Client: The target is an Rrf2 family transcriptional regulator from an unclassified Spirochaetota bacterium: MSELVQISEAALLALHSMVMIAQSHGGWVSVREIAEKTSSSENHLAKVMQRLTRAGHVRSVRGPKGGFMLAADPDKISLLDIYEAIEGKVTHTSCPFKRDKCLFNFCIFYGLIGKTTDDLVRHLSSTTLKMMAEK

The starting antibody, numbered sequentially along each chain, is: VH: QVQLQQSGAELVRPGTSVKVSCKASGYIFSKQPVQWIKQRPGQGLEWIGVISYDGLLIDYNANFKGKATLTADKSSSIVYMQLSSLTSDDSAVYFCARYNEKSPTGLAYWGQGTTLTVSS VL: DVVMTQTPLSLPVSLGDQASISCSSSQSLTSNNGNTFLHWYLQKPGQSPKLLIYKGSNRESGVPDRFSGSGSGTYFTLKISRVEAEDLGVYFCSQDIQAPYTFGGGTKLEIK

Predicted complex (target, then binder):
Amino acid sequence: MSELVQISEAALLALHSMVMIAQSHGGWVSVREIAEKTSSSENHLAKVMQRLTRAGHVRSVRGPKGGFMLAADPDKISLLDIYEAIEGKVTHTSCPFKRDKCLFNFCIFYGLIGKTTDDLVRHLSSTTLKMMAEK
Amino acid sequence: QVQLQQSGAELVRPGTSVKVSCKASGYIFSKQPVQWIKQRPGQGLEWIGVISYDGLLIDYNANFKGKATLTADKSSSIVYMQLSSLTSDDSAVYFCARYNEKSPTGLAYWGQGTTLTVSS
Amino acid sequence: DVVMTQTPLSLPVSLGDQASISCSSSQSLTSNNGNTFLHWYLQKPGQSPKLLIYKGSNRESGVPDRFSGSGSGTYFTLKISRVEAEDLGVYFCSQDIQAPYTFGGGTKLEIK
Repeated sequence: MSELVQISEAALLALHSMVMIAQSHGGWVSVREIAEKTSSSENHLAKVMQRLTRAGHVRSVRGPKGGFMLAADPDKISLLDIYEAIEGKVTHTSCPFKRDKCLFNFCIFYGLIGKTTDDLVRHLSSTTLKMMAEK
Repeated sequence: QVQLQQSGAELVRPGTSVKVSCKASGYIFSKQPVQWIKQRPGQGLEWIGVISYDGLLIDYNANFKGKATLTADKSSSIVYMQLSSLTSDDSAVYFCARYNEKSPTGLAYWGQGTTLTVSS
Repeated sequence: DVVMTQTPLSLPVSLGDQASISCSSSQSLTSNNGNTFLHWYLQKPGQSPKLLIYKGSNRESGVPDRFSGSGSGTYFTLKISRVEAEDLGVYFCSQDIQAPYTFGGGTKLEIK
């Protein structure tokens, strides 16, 4: 399967899990429930949730079934914050080939890689969990 | 605007059990946790445990395992705490409390407390 | 378990005085992104505790601005800039960074 835009499974799980937790309106959501609704491995999801905990976006609630709730105001957590908790800080690059010098005096992508990256970053940074929970 | 109404004071004998209720007024969300806290006379606050209204999250302070049992009735917005094998050490005021639903930080809503007196 | 230590145990004041209460923890209550899981409550005689300050420094709705919280890591302070009679009671700090959730031993604010 070939996709031009590739977001890791871990980042996709983190984004969807955080929206599900925000939709609980100050509630607790288990790893099992998230894994069932996202059709994902509980082990993989648990590792993703640990990374979100280290970033300070969620906190765990101990119990026989385990669970997580938001650790911060959903109005102050952007989708970019969640993405970067998994993938690290997004670096803007206009050249996916990552060479010191371009081979040509023109870009074969006509700058679209940079523009697309800017559009994605703008969307992720301007969109909060509160906005997503209210849909 | 959320109010937590607890059941009334209890005077009971050692070795018995008691069940304390905590009813929320207004709308609740099934995933919201309710905390239980003990306060002995002239002493501080001790966390007993937590339960969500859907009953799927339950956790206990190790000091209360075997002593306290938490249950929930989502349809009535009530959570319960049962204390078993009562001794004089269980004489205290017991509170239920909840986080603010907009931001799950700090216990913003507290019940009025239920005084339990265990006497022979 | 995270141990919460409050000082002083008793704080006698005159009305209009400034008051300061300290709380320390055996572990950091501040996460990597700066979130603080430290809260302050006031319990008046015969009443339930009331949330005053959450996440170290944020006043709960309806709490007068003479109350302020500060600190990070393992050391936190609650200040009252001008004590009024309605402020008397027992103050508790608490942590909810990890279970079991724990409270400080309390500070009784009373008239000298």

Consultant: All structures and outcomes here are computed from modelled interfaces, not measured.

Client: What does light Phe37Trp do in the first trial?

Consultant: Phe37, in CDR-L1, rests against target Ala71. With tryptophan there, the design ranks far worse than the start. No reliable binding arrangement emerges, so new contacts cannot be read. The larger ring may not fit the space beside Ala71.

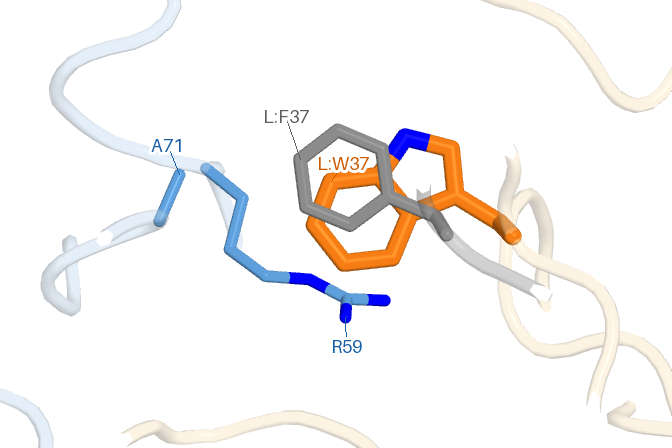
Light Phe37Trp near target Arg59 and Ala71, with the old side chain gray, the new one orange and target residues blue. The close-ups each come from a single predicted structure, whose polar contacts are dashed; the description keeps to bonds found in a majority of the models.

Client: What about heavy Ser52Leu with heavy Tyr99Arg?

Consultant: Ser52 has no stable contact, while Tyr99, in CDR-H3, hydrogen-bonds to target Arg59 and lies against Met69. This pair also ranks far worse, and the model cannot place the antibody with confidence. Losing a ring that serves both polar and nonpolar partners is a plausible cause, though Leu52 could share the blame.

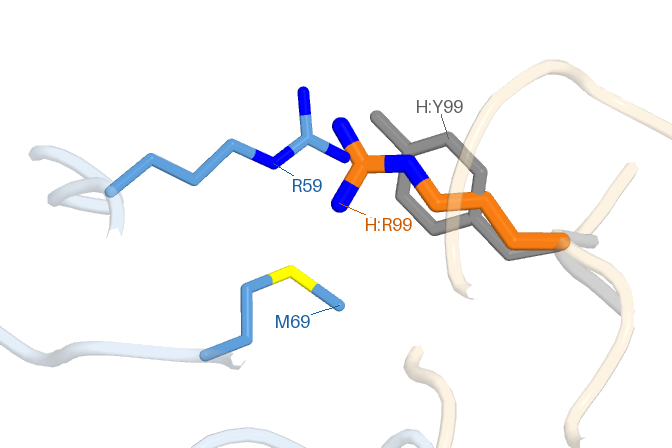
Heavy Tyr99Arg, overlaid on the earlier design's pose, with target Arg59 and Met69.

Client: And tyrosines in CDR-H2, heavy Ser52Tyr and Leu57Tyr?

Consultant: Ser52 makes no lasting contact, and Leu57 leans on target Trp28. The variant ranks far worse, with no dependable pose. The added rings may crowd the loop near Trp28, but their effects cannot be separated.

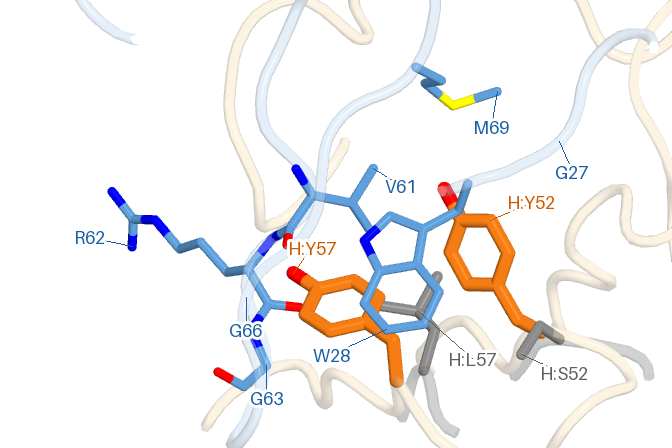
Heavy Leu57Tyr and Ser52Tyr, overlaid on the earlier pose, with target residues including Trp28, Val61 and Arg62.

Client: How do heavy Leu56Asn, Leu57Gln and Tyr99Glu fare together?

Consultant: Leu56 has no regular partner, Leu57 meets target Trp28, and Tyr99 engages Arg59 and Met69. The result ranks far worse, and its placement is uncertain. Designs with either charge at position 99 have now fared badly, which hints that the tyrosine itself matters, although neither substitution comes alone.

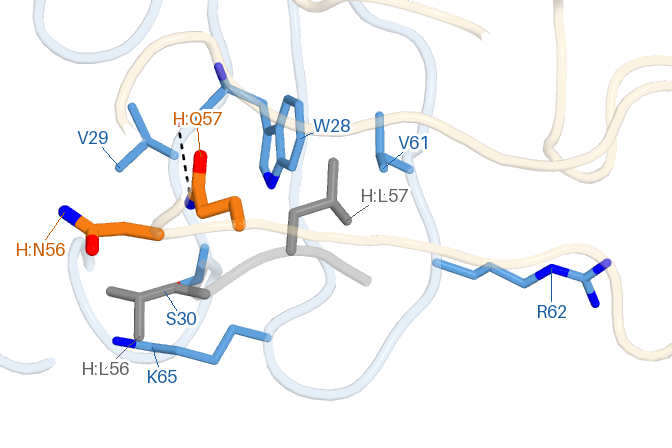
Heavy Leu57Gln and Leu56Asn among target residues including Trp28, Val61 and Arg62.

Client: What happens with light Asn58Asp?

Consultant: Asn58, in CDR-L2, does not consistently reach the target. The design ranks about the same, so the start remains the running best. Asp58 finds no partner either, which probably explains the indifference. Elsewhere, light Asp96 stops packing against target Arg59, at no evident cost.

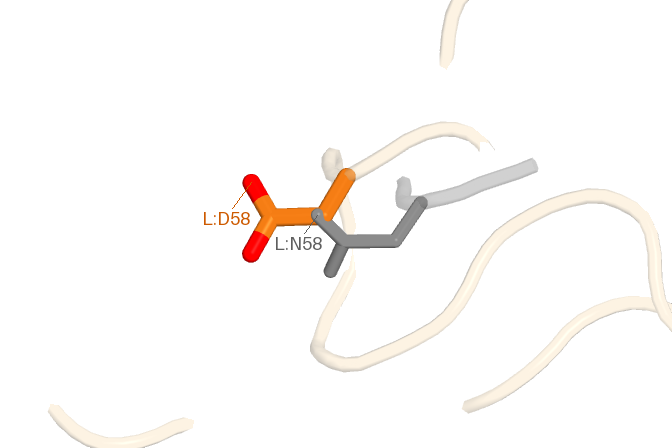
Light Asn58Asp, with no target residue close enough to be drawn.

Client: Next is heavy Pro33Thr with light Asn32Gly.

Consultant: Heavy Pro33 grazes target Gly26, Gly27 and Met69, and light Asn32 hydrogen-bonds to the backbone of Arg54. This trial ranks better, and both substitutions enter the running best. Thr33 only brushes Trp28, Gly32 has no steady contact, and heavy Asp59 and light Asp96 lose packing against target Arg62 and Arg59, respectively. The contacts do not explain the gain. Removing a proline and adding a glycine might let the loops settle more comfortably.

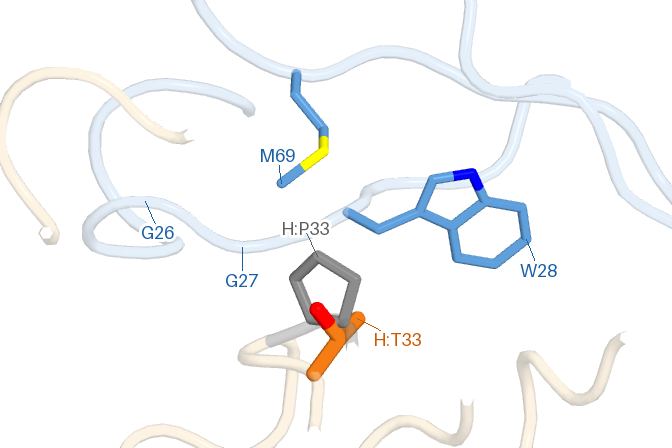
Heavy Pro33Thr beside target Gly26, Gly27, Trp28 and Met69.

Client: What of heavy Pro104Leu plus light Asn35Pro?

Consultant: Pro104 sits against target Gly26, Met69 and Leu70, and its backbone hydrogen-bonds to Arg59. Asn35 only skims Gly56 and Ala71. The ranking is essentially unchanged, and neither is kept. Leu104 preserves the backbone bond and packs against Leu70 and Ala72, while Pro35 meets Ala71. Heavy Val50 and Leu57 gain contact with target Trp28 and Val29, and light Asn33 trades packing on Gly56 for a backbone bond to Arg54. The gains and losses seem to cancel.

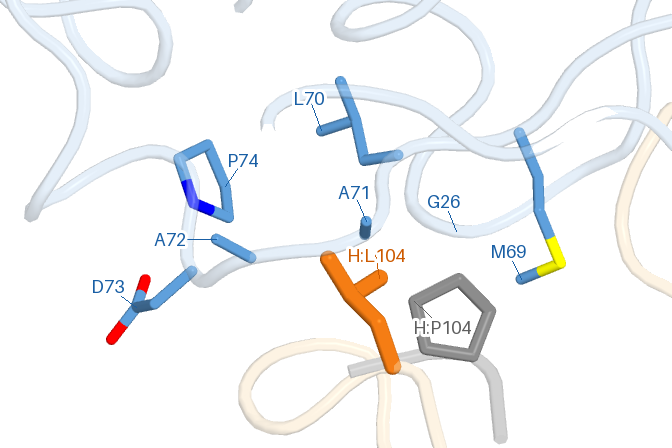
Heavy Pro104Leu with target residues including Gly26, Met69, Leu70 and Ala72.

Client: And Asn35Ser with Asp96His, both in the light chain?

Consultant: Asn35 has that faint contact with target Gly56 and Ala71. Asp96, in CDR-L3, forms a salt bridge and a backbone hydrogen bond with Arg59. The pair ranks better and is carried forward. His96 keeps the backbone bond without the salt bridge, and Ser35 has no consistent partner. At target Arg62, heavy Asp59 regains its packing while light Ala99 loses a backbone bond. The source of the gain is unclear, but the salt bridge appears dispensable.

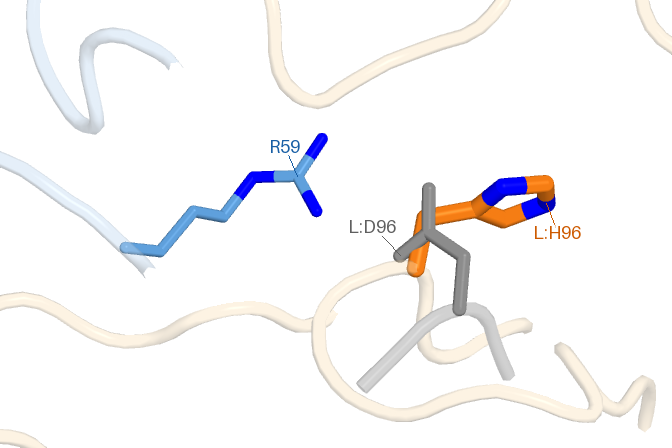
Light Asp96His next to target Arg59.

Client: The next trial combines heavy Phe29Leu, Leu57Trp and Glu101Leu.

Consultant: Phe29 and Glu101 both press against target His25, and Leu57 against Trp28. The combination ranks far worse than the running best and yields no trustworthy pose. It disturbs the surface around His25 and Trp28 from several sides, so no single substitution can be blamed. Still, tyrosine, glutamine and tryptophan at position 57 all appear in poorly ranked designs, suggesting that leucine's size and nonpolar character suit the site.

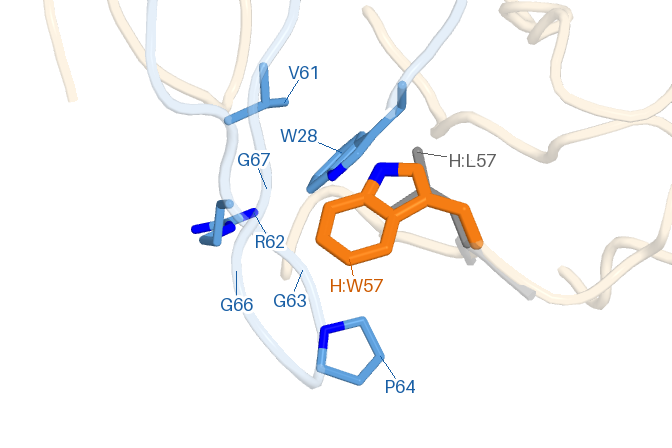
Heavy Leu57Trp, overlaid on the earlier pose, with target residues including Trp28, Val61 and Arg62.

Client: What does reversing a charge with heavy Lys102Asp do?

Consultant: Lys102, in CDR-H3, lightly touches target Asp73 and Pro74. Aspartate here ranks far worse. It forms a salt bridge with target Lys130, but heavy Pro104 loses its backbone hydrogen bond to Arg59. Reaching toward Lys130 may pull the loop away from a more valuable contact.

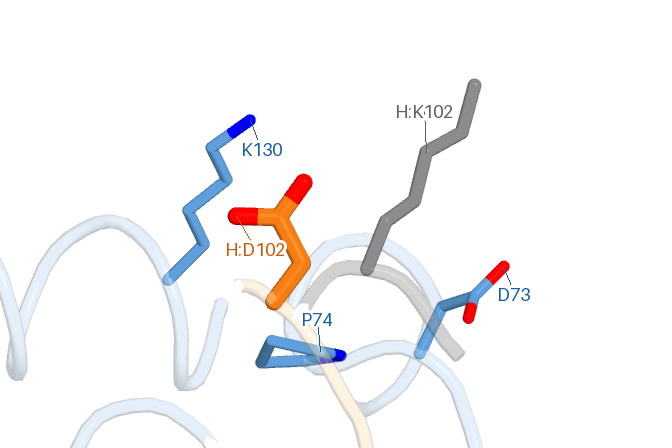
Heavy Lys102Asp with target Asp73, Pro74 and Lys130.

Client: Suppose heavy Lys102Asp comes with light Ser31Ile?

Consultant: Lys102 again starts at the fringe of target Asp73 and Pro74, and Ser31 just reaches Gly56. This ranks worse, though less severely than Lys102Asp alone. The Lys130 salt bridge forms, and the bond from Pro104 to Arg59 is again missing. Ile31 packs against Gly56, which may offset part of the loss.

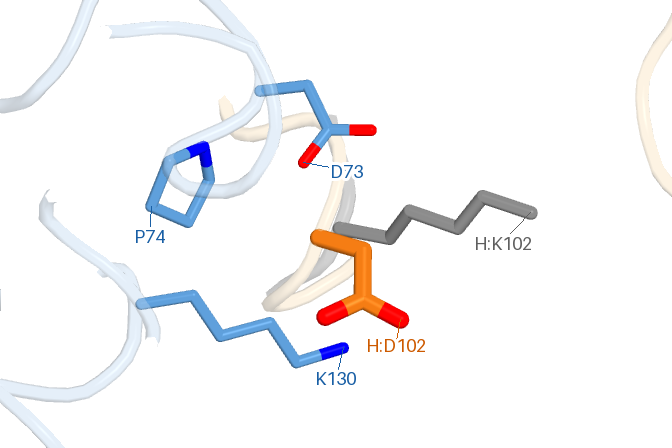
Heavy Lys102Asp near target Asp73, Pro74 and Lys130.

Client: How about heavy Lys102Tyr with light Asn33Ser?

Consultant: Lys102 has its slight contact with target Asp73 and Pro74, while Asn33 lies against Ala55 and hydrogen-bonds to its backbone. The design ranks worse, so the running best stands. Tyr102 packs against Lys130, and Pro104 once more loses its bond to Arg59, so the loop's apparent shift does not require a negative charge. The shorter Ser33 only brushes Arg54, Ala55 and Gly56, which may add to the cost.

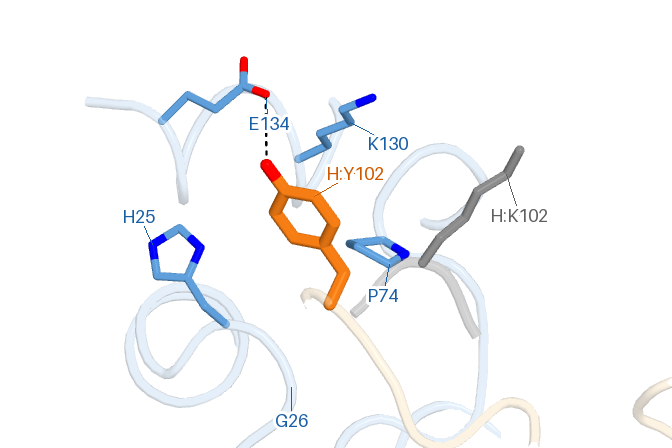
Heavy Lys102Tyr, with the old binder overlaid on the new pose, among target residues including Pro74, Lys130 and Glu134.

Client: What comes of heavy Glu101Pro with light Asn58Asp and Glu60Tyr?

Consultant: Glu101 rests on target His25, and neither light residue has a steady contact. Together they rank better, and all three are kept. Pro101 stays on His25, and Tyr60 finds no partner. Asp58 now forms a salt bridge with target Lys76, though it also lies near the like-charged Asp73. Light Tyr54 gains packing and a hydrogen bond with Asp73, heavy Pro104 reaches Pro74, and light Lys55 loses its bond to the Ala71 backbone.

Proline may steady CDR-H3 as the light chain settles closer to Asp73. Credit cannot be divided, and Asn58Asp alone made no difference earlier.

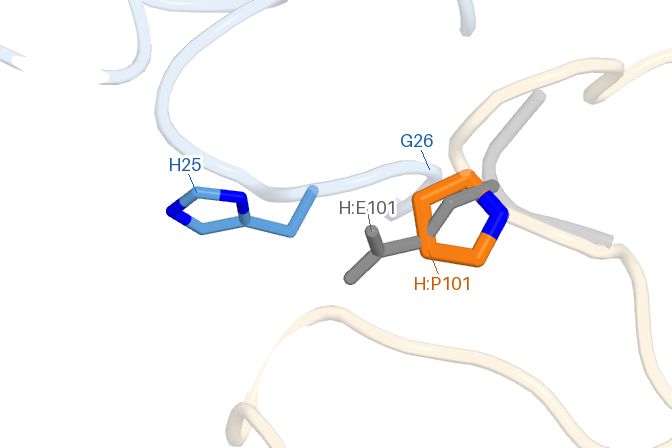
Heavy Glu101Pro beside target His25 and Gly26.

Client: And heavy Leu56Glu?

Consultant: Leu56 makes only glancing contact with target Trp28 and Arg62. Glutamate ranks better and joins the running best. Glu56 packs against Trp28, probably through the nonpolar stem of its side chain. Its charge may also suit a neighbourhood containing target Arg62 and Lys65, although no salt bridge appears.

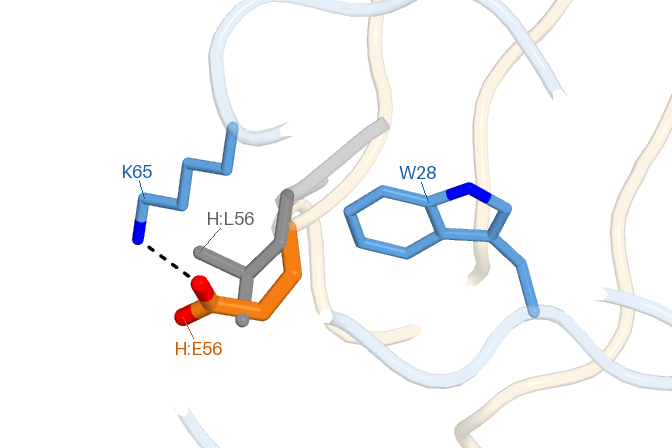
Heavy Leu56Glu with target Trp28 and Lys65.

Client: What does heavy Lys102Asp do in this background?

Consultant: Lys102 still only grazes target Asp73 and Pro74. This time the design ranks about level with the running best, and lysine stays. Asp102 forms the Lys130 salt bridge, but Pro104 keeps its bond to Arg59. That supports the idea that losing this bond caused the earlier penalties. The neighbouring Pro101 may now hold the loop in place, though other residues have changed too.

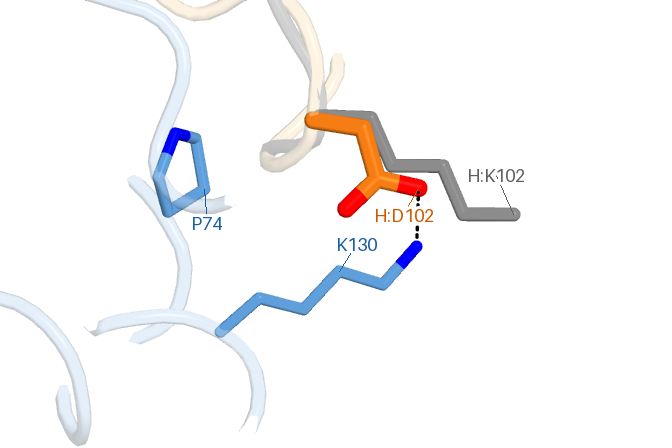
Heavy Lys102Asp with target Pro74 and Lys130.

Client: Which design is best overall?

Consultant: The one carrying heavy Pro33Thr, Leu56Glu and Glu101Pro, with light Asn32Gly, Asn35Ser, Asn58Asp, Glu60Tyr and Asp96His. It ranks far better than the start, and its interface is predicted with confidence.

Its sequence is: VH: QVQLQQSGAELVRPGTSVKVSCKASGYIFSKQTVQWIKQRPGQGLEWIGVISYDGELIDYNANFKGKATLTADKSSSIVYMQLSSLTSDDSAVYFCARYNPKSPTGLAYWGQGTTLTVSS VL: DVVMTQTPLSLPVSLGDQASISCSSSQSLTSGNGSTFLHWYLQKPGQSPKLLIYKGSDRYSGVPDRFSGSGSGTYFTLKISRVEAEDLGVYFCSQHIQAPYTFGGGTKLEIK

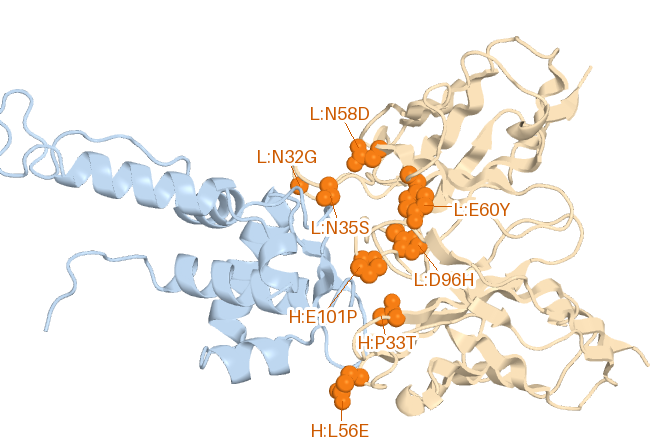
The final complex, with the target pale blue, the binder pale orange and side chains that differ from the start as orange spheres.

Client: So what does this target want from a binder?

Consultant: The predictions favor close-fitting contacts around target His25 and Trp28. Heavy Phe29 and Pro101 pack against His25, and Gln32 bonds to its backbone. Trp28 takes heavy Leu57, Glu56 and Lys31, which also pairs with its backbone and forms a salt bridge with target Glu33.

Around target Arg59 and Met69, they favor a hydrogen-bonding aromatic at heavy 99 and an intact backbone bond from heavy 104. Light Phe37 covers Arg59 and Ala71, and light Tyr54 engages Asp73. Small residues, light Gly34 and Ser35, hydrogen-bond to the target backbone at Arg54, Gly56 and Ala71.

They disfavor tryptophan at light 37 and, less certainly because those substitutions come in combinations, bulky or polar replacements for heavy Leu57 and charges at heavy 99. Salt bridges do not guarantee stronger predicted binding: the one from light 96 can go, and one to target Lys130 brings no gain, and comes with a penalty when CDR-H3 loses its backbone bond to Arg59.